Researcher: The target is a DinB family protein from a Rhodocyclaceae bacterium.

Target sequence: MNASTGRSEAVDWKSHFETQIDYQIWANQILFESLSGLEPSALTRPEGLFFPSIHHTVDHLHVVLDLWAARLAGRDATADFHTIRQDDWSRLKAEIQQSLRTLGHWLGDRGEEFIDGEISYHRLGCALSRSSVRDVLVHLMGHFVHHRGQISAVATRLGAPAPEMDFLFYVRDLEAAEARMRG

Starting binder: MSFDEEFAATDALEEEAAESGAGREEWGYLLYLRRLVRKYRDPELLSIYRQAIQAVAALGSSSSSSSASARRRLRRAQRRLRRYLRRKRR

This is the structural model for those sequences.
């Protein structure tokens, strides 16, 4: 028994979150394809979402992602959650996917001990706050799933095809590709 | 350019491939290869990945000869990957 080291038994959290980020990129693409058949006005119209439209909800996802990416990198940052930052739908789609790719690359460049640490940042009007890096990453991944679910529910009510974007569908796509290359 | 810079440079190609209308099988292949690039950080895998992305992006061509050329390039990248994986089994 060797309880004093433990290092060889550590969970590979960095690889885990790299996979989760790639999943968000994949799932976003599936959702955007589902949305592509809706009239443009349906994307911007209030539809009962908390960020009232599909477009605003996607913009919110991007704003939150950029805020936390900055905080993870040690940069002080704030965000305005009340107004749409990017009002061009094509640009918004490309920019959110690129921000996710950039986060994945950035995370890959971190040393293993980064994922076990904490970050510090200022919230608007608040003293210094601290959060676990892993908790921030879990929050971001869940935040995308949460809002994609809201968007999907509205989109299917409006006649869009249901996006098949569950994590296990992503895993199955990878397994199928692996089987083809190994078989 | 460093491995990390070359890997990040694939992002623009990935976006172009996303716009190409490639099917789910092609995307699954790219996702699998991307995962291998992250895992092994091998320049050979990155080279295969770049070749594969470029081929998938070209599949969206309106010309049948351009699509055939893109398909041929994709098969070449796949053969390179199979050879790589056989070496890893040893």
């Amino acid at each position: 028994m060797n309880a004093s080291t433990g290092r060889s038994e550590a969970v590979d959290w960095k690889s885990h979150f790299e996979t989760q980020i790639d999943y968000q990129i994949w799932a976003n693409q599936i959702l955007f394809e589902s949305l592509s058949g809706l009239e443009p006005s349906a994307l911007t119209r209030p539809e009962g979402l908390f960020f009232p439209s599909i477009h605003h909800t996607v913009d919110h996802l991007h704003v939150v992602l950029d805020l936390w990416a900055a905080r993870l990198a040690g940069r002080d940052a704030t965000a305005d959650f009340h107004t749409i930052r990017q009002d061009d739908w094509s640009r918004l789609k490309a920019e959110i996917q690129q921000s996710l790719r950039t986060l994945g690359h950035w995370l890959g460049d971190r040393g293993e001990e980064f994922i076990d640490g904490e970050i510090s940042y200022h919230r608007l009007g608040c003293a210094l706050s601290r959060s676990s890096v892993r908790d921030v990453l879990v929050h971001l991944m869940g935040h995308f799933v949460h809002h994609r679910g809201q968007i999907s529910a509205v989109a299917t009510r409006l006649g869009a095809p249901a996006p098949e974007m569950d994590f296990l569908f992503y895993v199955r796509d990878l397994e199928a590709a692996e089987a083809r290359m190994r078989g | 350019m460093s491995f990390d810079e070359e890997f990040a440079a694939t992002d623009a190609l990935e976006e172009e491939a996303a716009e190409s209308g490639a099917g789910r099988e092609e995307w699954g292949y790219l996702l699998y290869l991307r995962r291998l690039v992250r895992k092994y950080r091998d320049p050979e895998l990155l080279s295969i990945y770049r070749q594969a992305i470029q081929a998938v992006a070209a599949l969206g061509s309106s010309s049948s000869s351009s699509s055939a050329s893109a398909r041929r390039r994709l098969r070449r990248a796949q053969r390179r990957l199979r050879r790589y994986l056989r070496r890893k089994r040893r």

All structures and effects here are computed, not measured, and may not reflect real binding.

The first step is D11H, in the binder's helix 1. D11 hydrogen-bonds to target Q98 and H105 and rests against R101. Is the variant predicted to bind more strongly?

Modeller: No, it appears to bind far more weakly, and the model cannot place it reliably. The small, negative aspartate probably fits this polar site in a way histidine cannot. The starting design remains the reference.

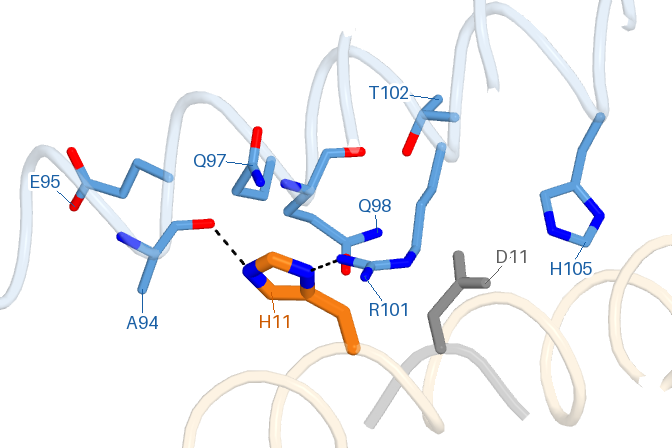
D11H near target Q98, R101 and H105, with the old side chain gray, the new one orange and target residues blue. Here and below, any dashes link polar atoms that lie close in one sampled model; a bond that most other predictions lack is treated as absent in the text.

Researcher: In helix 2, binder R34 forms a salt bridge with target D22. In helix 4, R82 touches target M181 and hydrogen-bonds to R180's backbone. How does R34N/R82L compare in predicted affinity?

Modeller: It falls far short of the reference. N34 only grazes D22, and L82 keeps just the M181 contact. Losing either polar link could explain the drop.

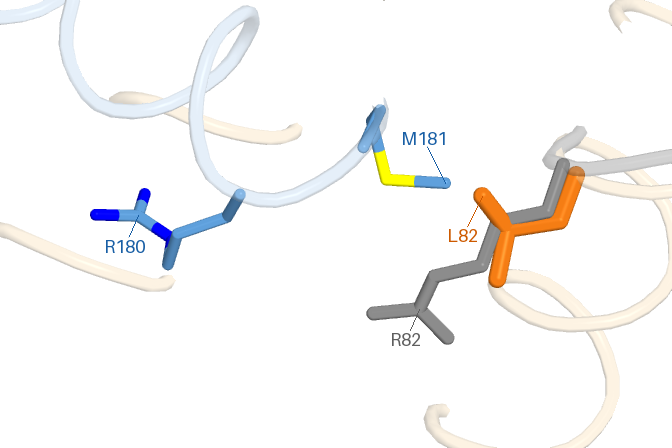
R82L beside target R180 and M181.

Researcher: Binder Y29 and Q78 both lie against target M181. How would binding shift with Y29F/Q78E?

Modeller: It is predicted to strengthen, so this becomes the reference. Both positions still touch M181, and E78 adds a salt bridge to target R180. That charge pair may help, as may a less polar ring beside methionine.

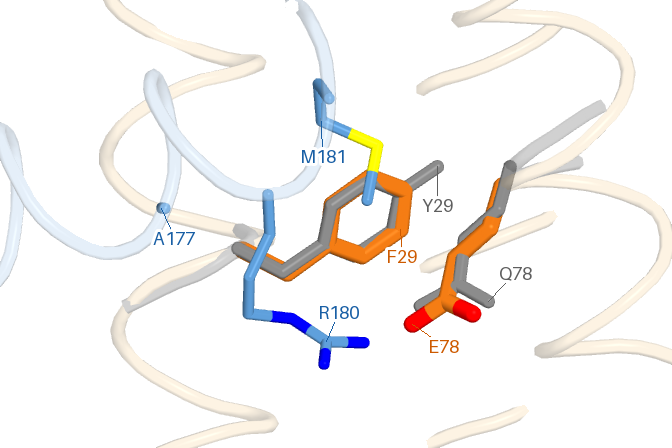
Y29F/Q78E with target A177, R180 and M181.

Researcher: Binder D4 sits near the target's equally negative D109. With D4K, which way would binding move?

Modeller: Upward, the model suggests, and the swap is carried forward. K4 settles against D109, and binder R41 gains a salt bridge to it too. Replacing repulsion with a complementary charge is the likely reason.

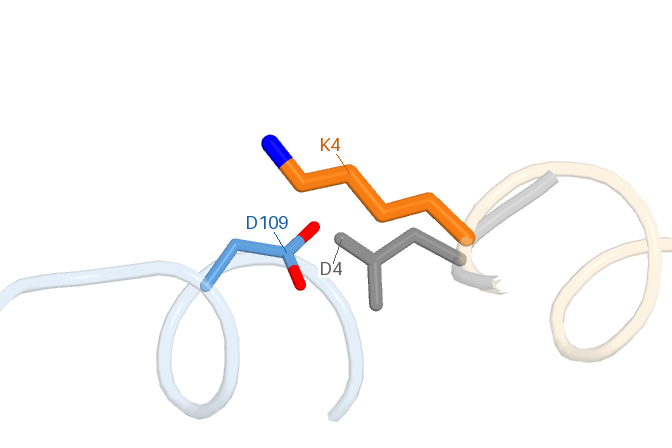
D4K beside target D109.

Researcher: Binder E15 pairs with target R101, and E78 with target R180. Is E15L/E78V predicted to be beneficial, detrimental or neutral?

Modeller: Detrimental. L15 only brushes target A94, Q97 and Q98, while V78 retains its M181 contact. Both salt bridges disappear, and hydrocarbon side chains probably offer those arginines little in return.

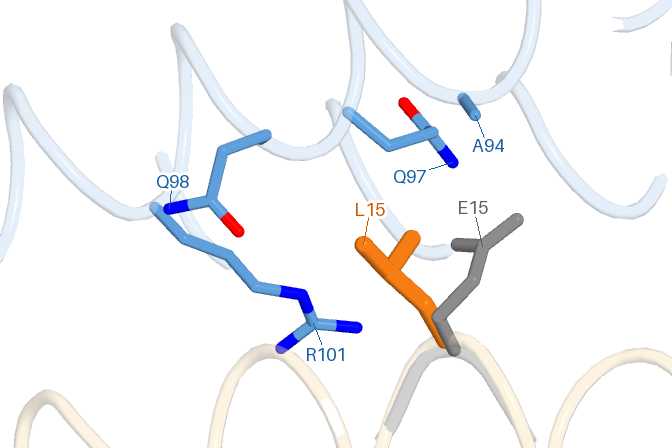
E15L near target A94, Q97, Q98 and R101.

Researcher: Binder D11 bonds to target Q98 and H105, while R89 has no lasting contact. Is D11V/R89H a stronger binder in the model?

Modeller: No, it is predicted to be much weaker. V11 touches target R101 but cannot make aspartate's hydrogen bonds. H89 gains one to target R182, which apparently does not compensate.

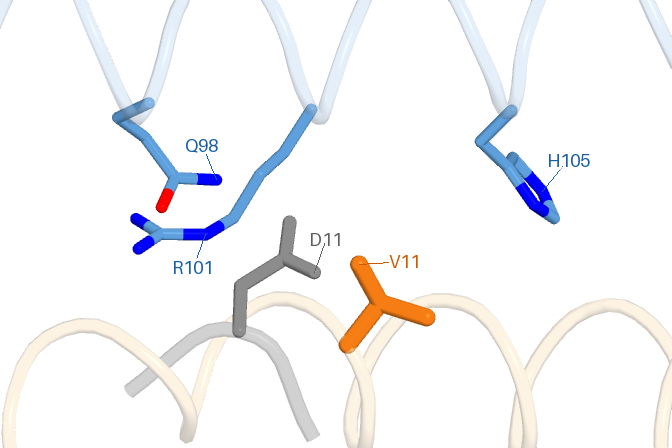
D11V with target Q98, R101 and H105.

Researcher: D11H/R34N changes the binder's partners for target Q98, H105 and D22. Is it expected to bind more tightly?

Modeller: No, it appears far weaker. H11 hydrogen-bonds to Q98 but merely leans on H105, and N34 loses hold of D22. D11H fares badly alone, so this says little about R34N.

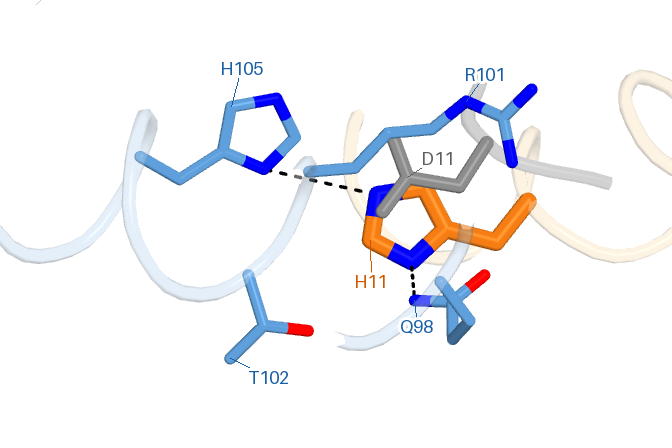
D11H among target Q98, R101, T102 and H105.

Researcher: D11M/R34N replaces the same aspartate and arginine. How does its predicted affinity compare?

Modeller: It lands well below the reference. M11 lies against target R101 and H105 without hydrogen bonds, and N34 scarcely reaches target D22. Every replacement for D11 loses the negative charge and the H105 bond, suggesting that packing alone is insufficient.

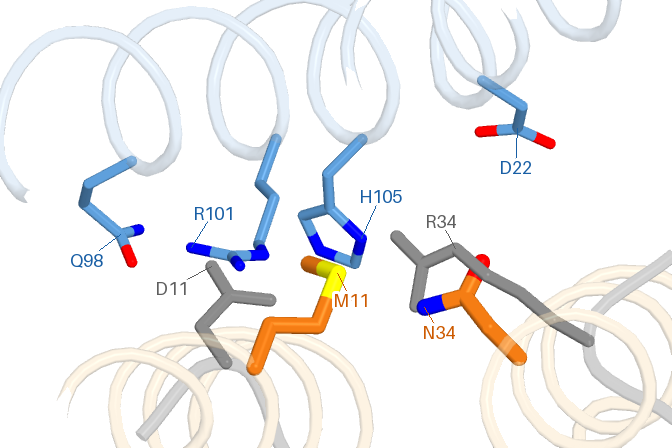
D11M/R34N with target D22, Q98, R101 and H105.

Researcher: Binder E14 forms a salt bridge with target R101, and F29 touches target M181. What would E14D/F29Y do to binding?

Modeller: It is predicted to weaken. D14 and Y29 keep the same partners, so the contacts do not explain the loss. Either the shorter acid or the restored hydroxyl could be responsible.

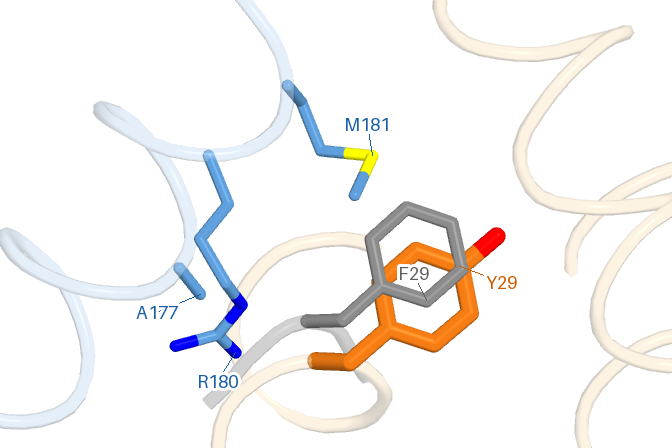
F29Y near target A177, R180 and M181.

Researcher: Binder A8 just grazes target H105, while L85 rests on target M181 and R182. Where would A8L/L85K take binding?

Modeller: Downward, the model suggests. L8 gains packing against H105, but K85 loses R182, and binder E78 loses its bridge to target R180. A positive lysine may be unwelcome near those arginines, though neither swap is isolated.

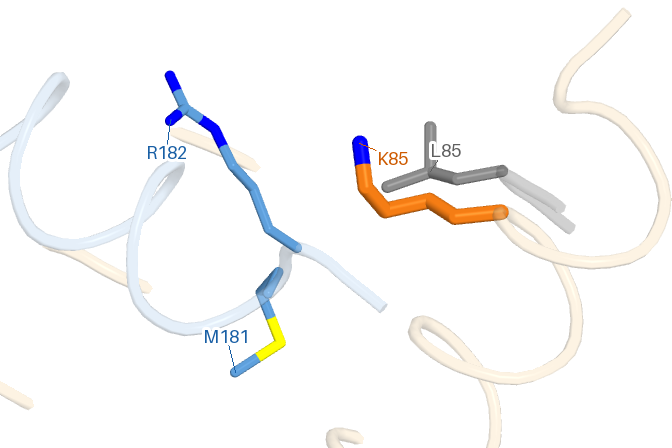
L85K beside target M181 and R182.

Researcher: Binder E15 pairs with target R101, and L31 nestles against target W26, Y170 and L174. Which predicted label fits E15Q/L31F: beneficial, detrimental or neutral?

Modeller: Beneficial, making it the new reference. F31 keeps those neighbours and also reaches target D22 and I25. Q15 hydrogen-bonds to R101 and touches target A94. The larger ring plausibly fills this mostly hydrophobic patch better, but glutamine may contribute too.

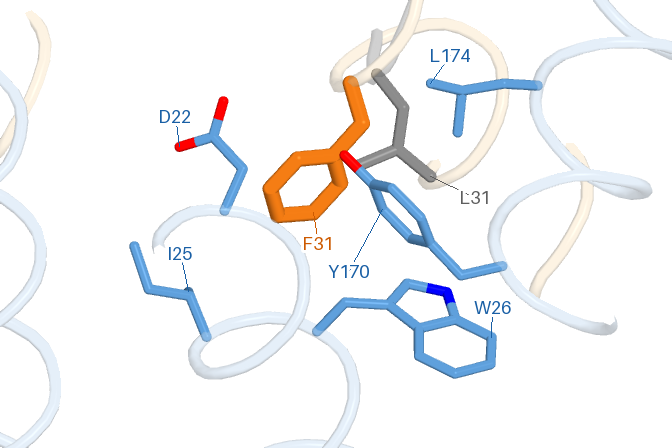
L31F among target D22, I25, W26, Y170 and L174.

Researcher: Binder G28 lightly touches target D173, L174 and A177, while P43, in helix 3, has no stable contact. Is G28A/P43E predicted to be stronger?

Modeller: No, equivalent, so the reference stands. A28 meets D173, and E43 finds no partner. One added methyl group seems to matter little here.

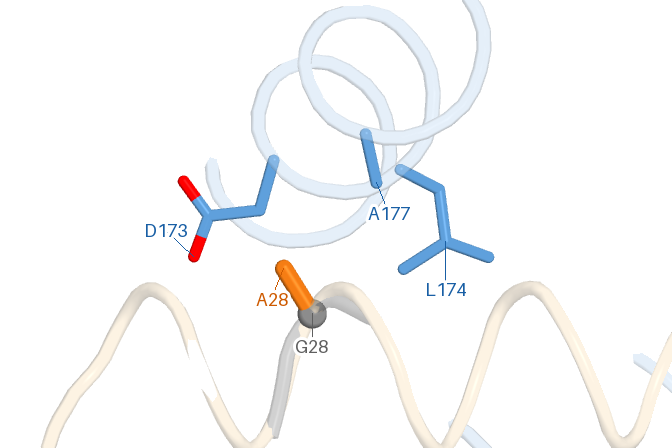
G28A near target D173, L174 and A177.

Researcher: Binder F31 contacts target D22, I25, W26, Y170 and L174. Is F31Y predicted to bind more strongly?

Modeller: No, it appears comparable and is not kept. Y31 retains all those neighbours except I25. The patch seems to accept either ring, with no reward for the hydroxyl.

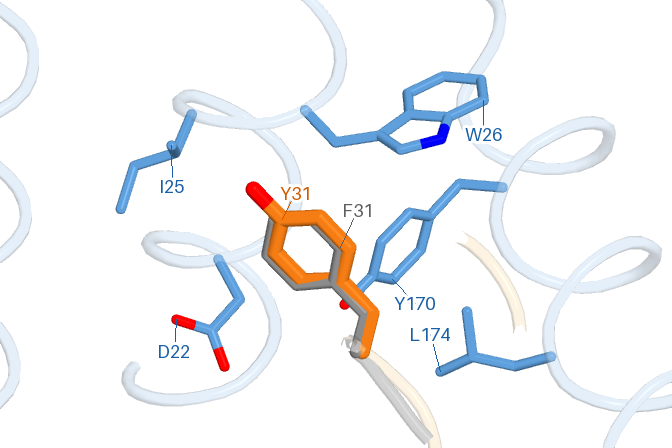
F31Y among target D22, I25, W26, Y170 and L174.

Researcher: Binder W27 has no persistent contact. R38 forms salt bridges with target E18 and D22 and hydrogen-bonds to G104's backbone. How does W27S/R38N compare in predicted affinity?

Modeller: It closely matches the reference, which stays. S27 skims target W26, and N38 only rests against E18. R38's polar links look dispensable here, perhaps because binder R34 still engages D22.

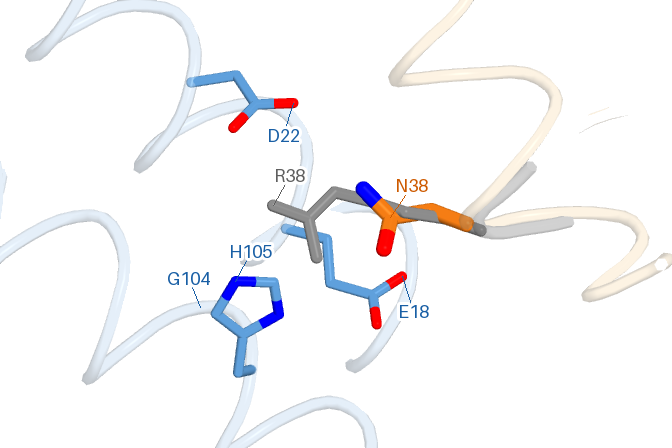
R38N with target E18, D22, G104 and H105.

Researcher: Binder A8 is at the edge of target H105, and R82 lies on target M181. How would A8Q/R82W shift binding?

Modeller: No real shift is predicted, so neither swap is kept. Q8 packs against H105, and W82 touches M181 and hydrogen-bonds to its backbone. Binder Y32 loses its M181 contact, possibly offsetting those gains.

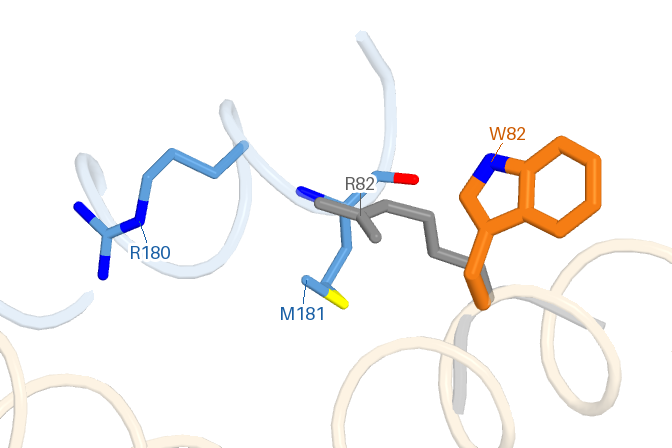
R82W beside target R180 and M181.

Researcher: Binder Q51, in helix 3, makes no regular contact with the target. Which way would Q51E move binding?

Modeller: The prediction stays flat and the reference holds. E51 is also away from the interface, where its charge presumably has little influence.

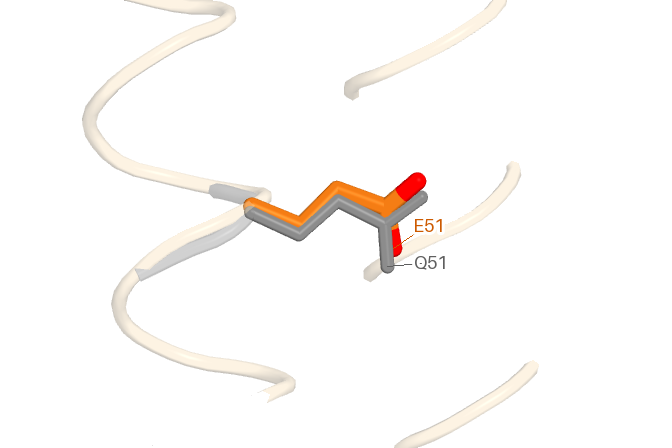
Q51E, with no target residue close enough to draw.

Researcher: Binder F29 touches target M181, while R35 touches target L174 and pairs with E178. Is F29T/R35Q expected to be beneficial, detrimental or neutral?

Modeller: Neutral, so it is set aside. T29 trades M181 for a hydrogen bond to target R180, while Q35 loses the salt bridge and hardly reaches L174. The new bond may balance the losses, or those contacts may contribute little.

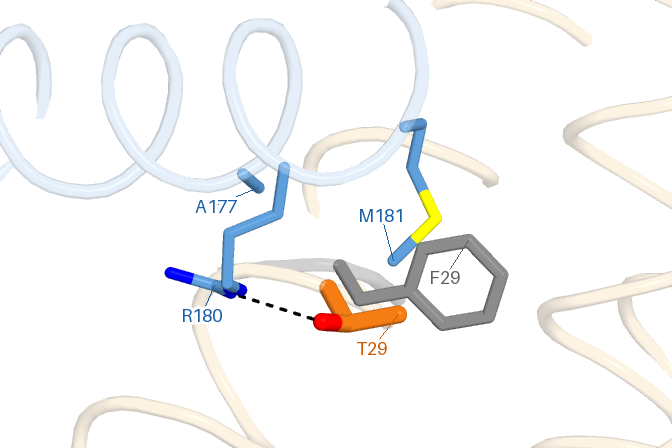
F29T near target A177, R180 and M181.

Researcher: Which design is best overall?

Modeller: The one carrying D4K/E15Q/Y29F/L31F/Q78E. It has a confidently modelled interface and is predicted to bind far better than the start.

Final sequence: MSFKEEFAATDALEQEAAESGAGREEWGFLFYLRRLVRKYRDPELLSIYRQAIQAVAALGSSSSSSSASARRRLRRAERRLRRYLRRKRR

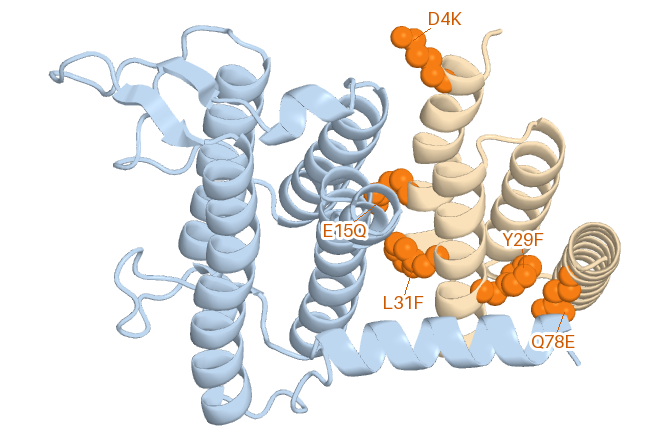
The whole final complex, with the target pale blue, the binder pale orange and side chains that differ from the start as orange spheres.

Researcher: What does this target want from a binder?

Modeller: On helix 1, the predictions favor aspartate at 11, bonded to target Q98 and H105, and lysine at 4, facing target D109. Glutamate at 14 and a polar partner at 15 suit target R101.

On helix 2, they favor phenylalanine or tyrosine at 31, against target W26 and Y170. Arginine at 34, paired with target D22, looks worth keeping, although it never changes alone.

Around target R180 and M181, the favored combination is phenylalanine at binder 29 and glutamate at 78, though the latter's salt bridge is absent from the final model. Positions 35 and 38 appear more forgiving.

Above all, the predictions argue against replacing D11 or putting an acid opposite target D109. Less certainly, they disfavor hydrophobic replacements for the partners of the target's arginines, and lysine at binder 85, near target R182.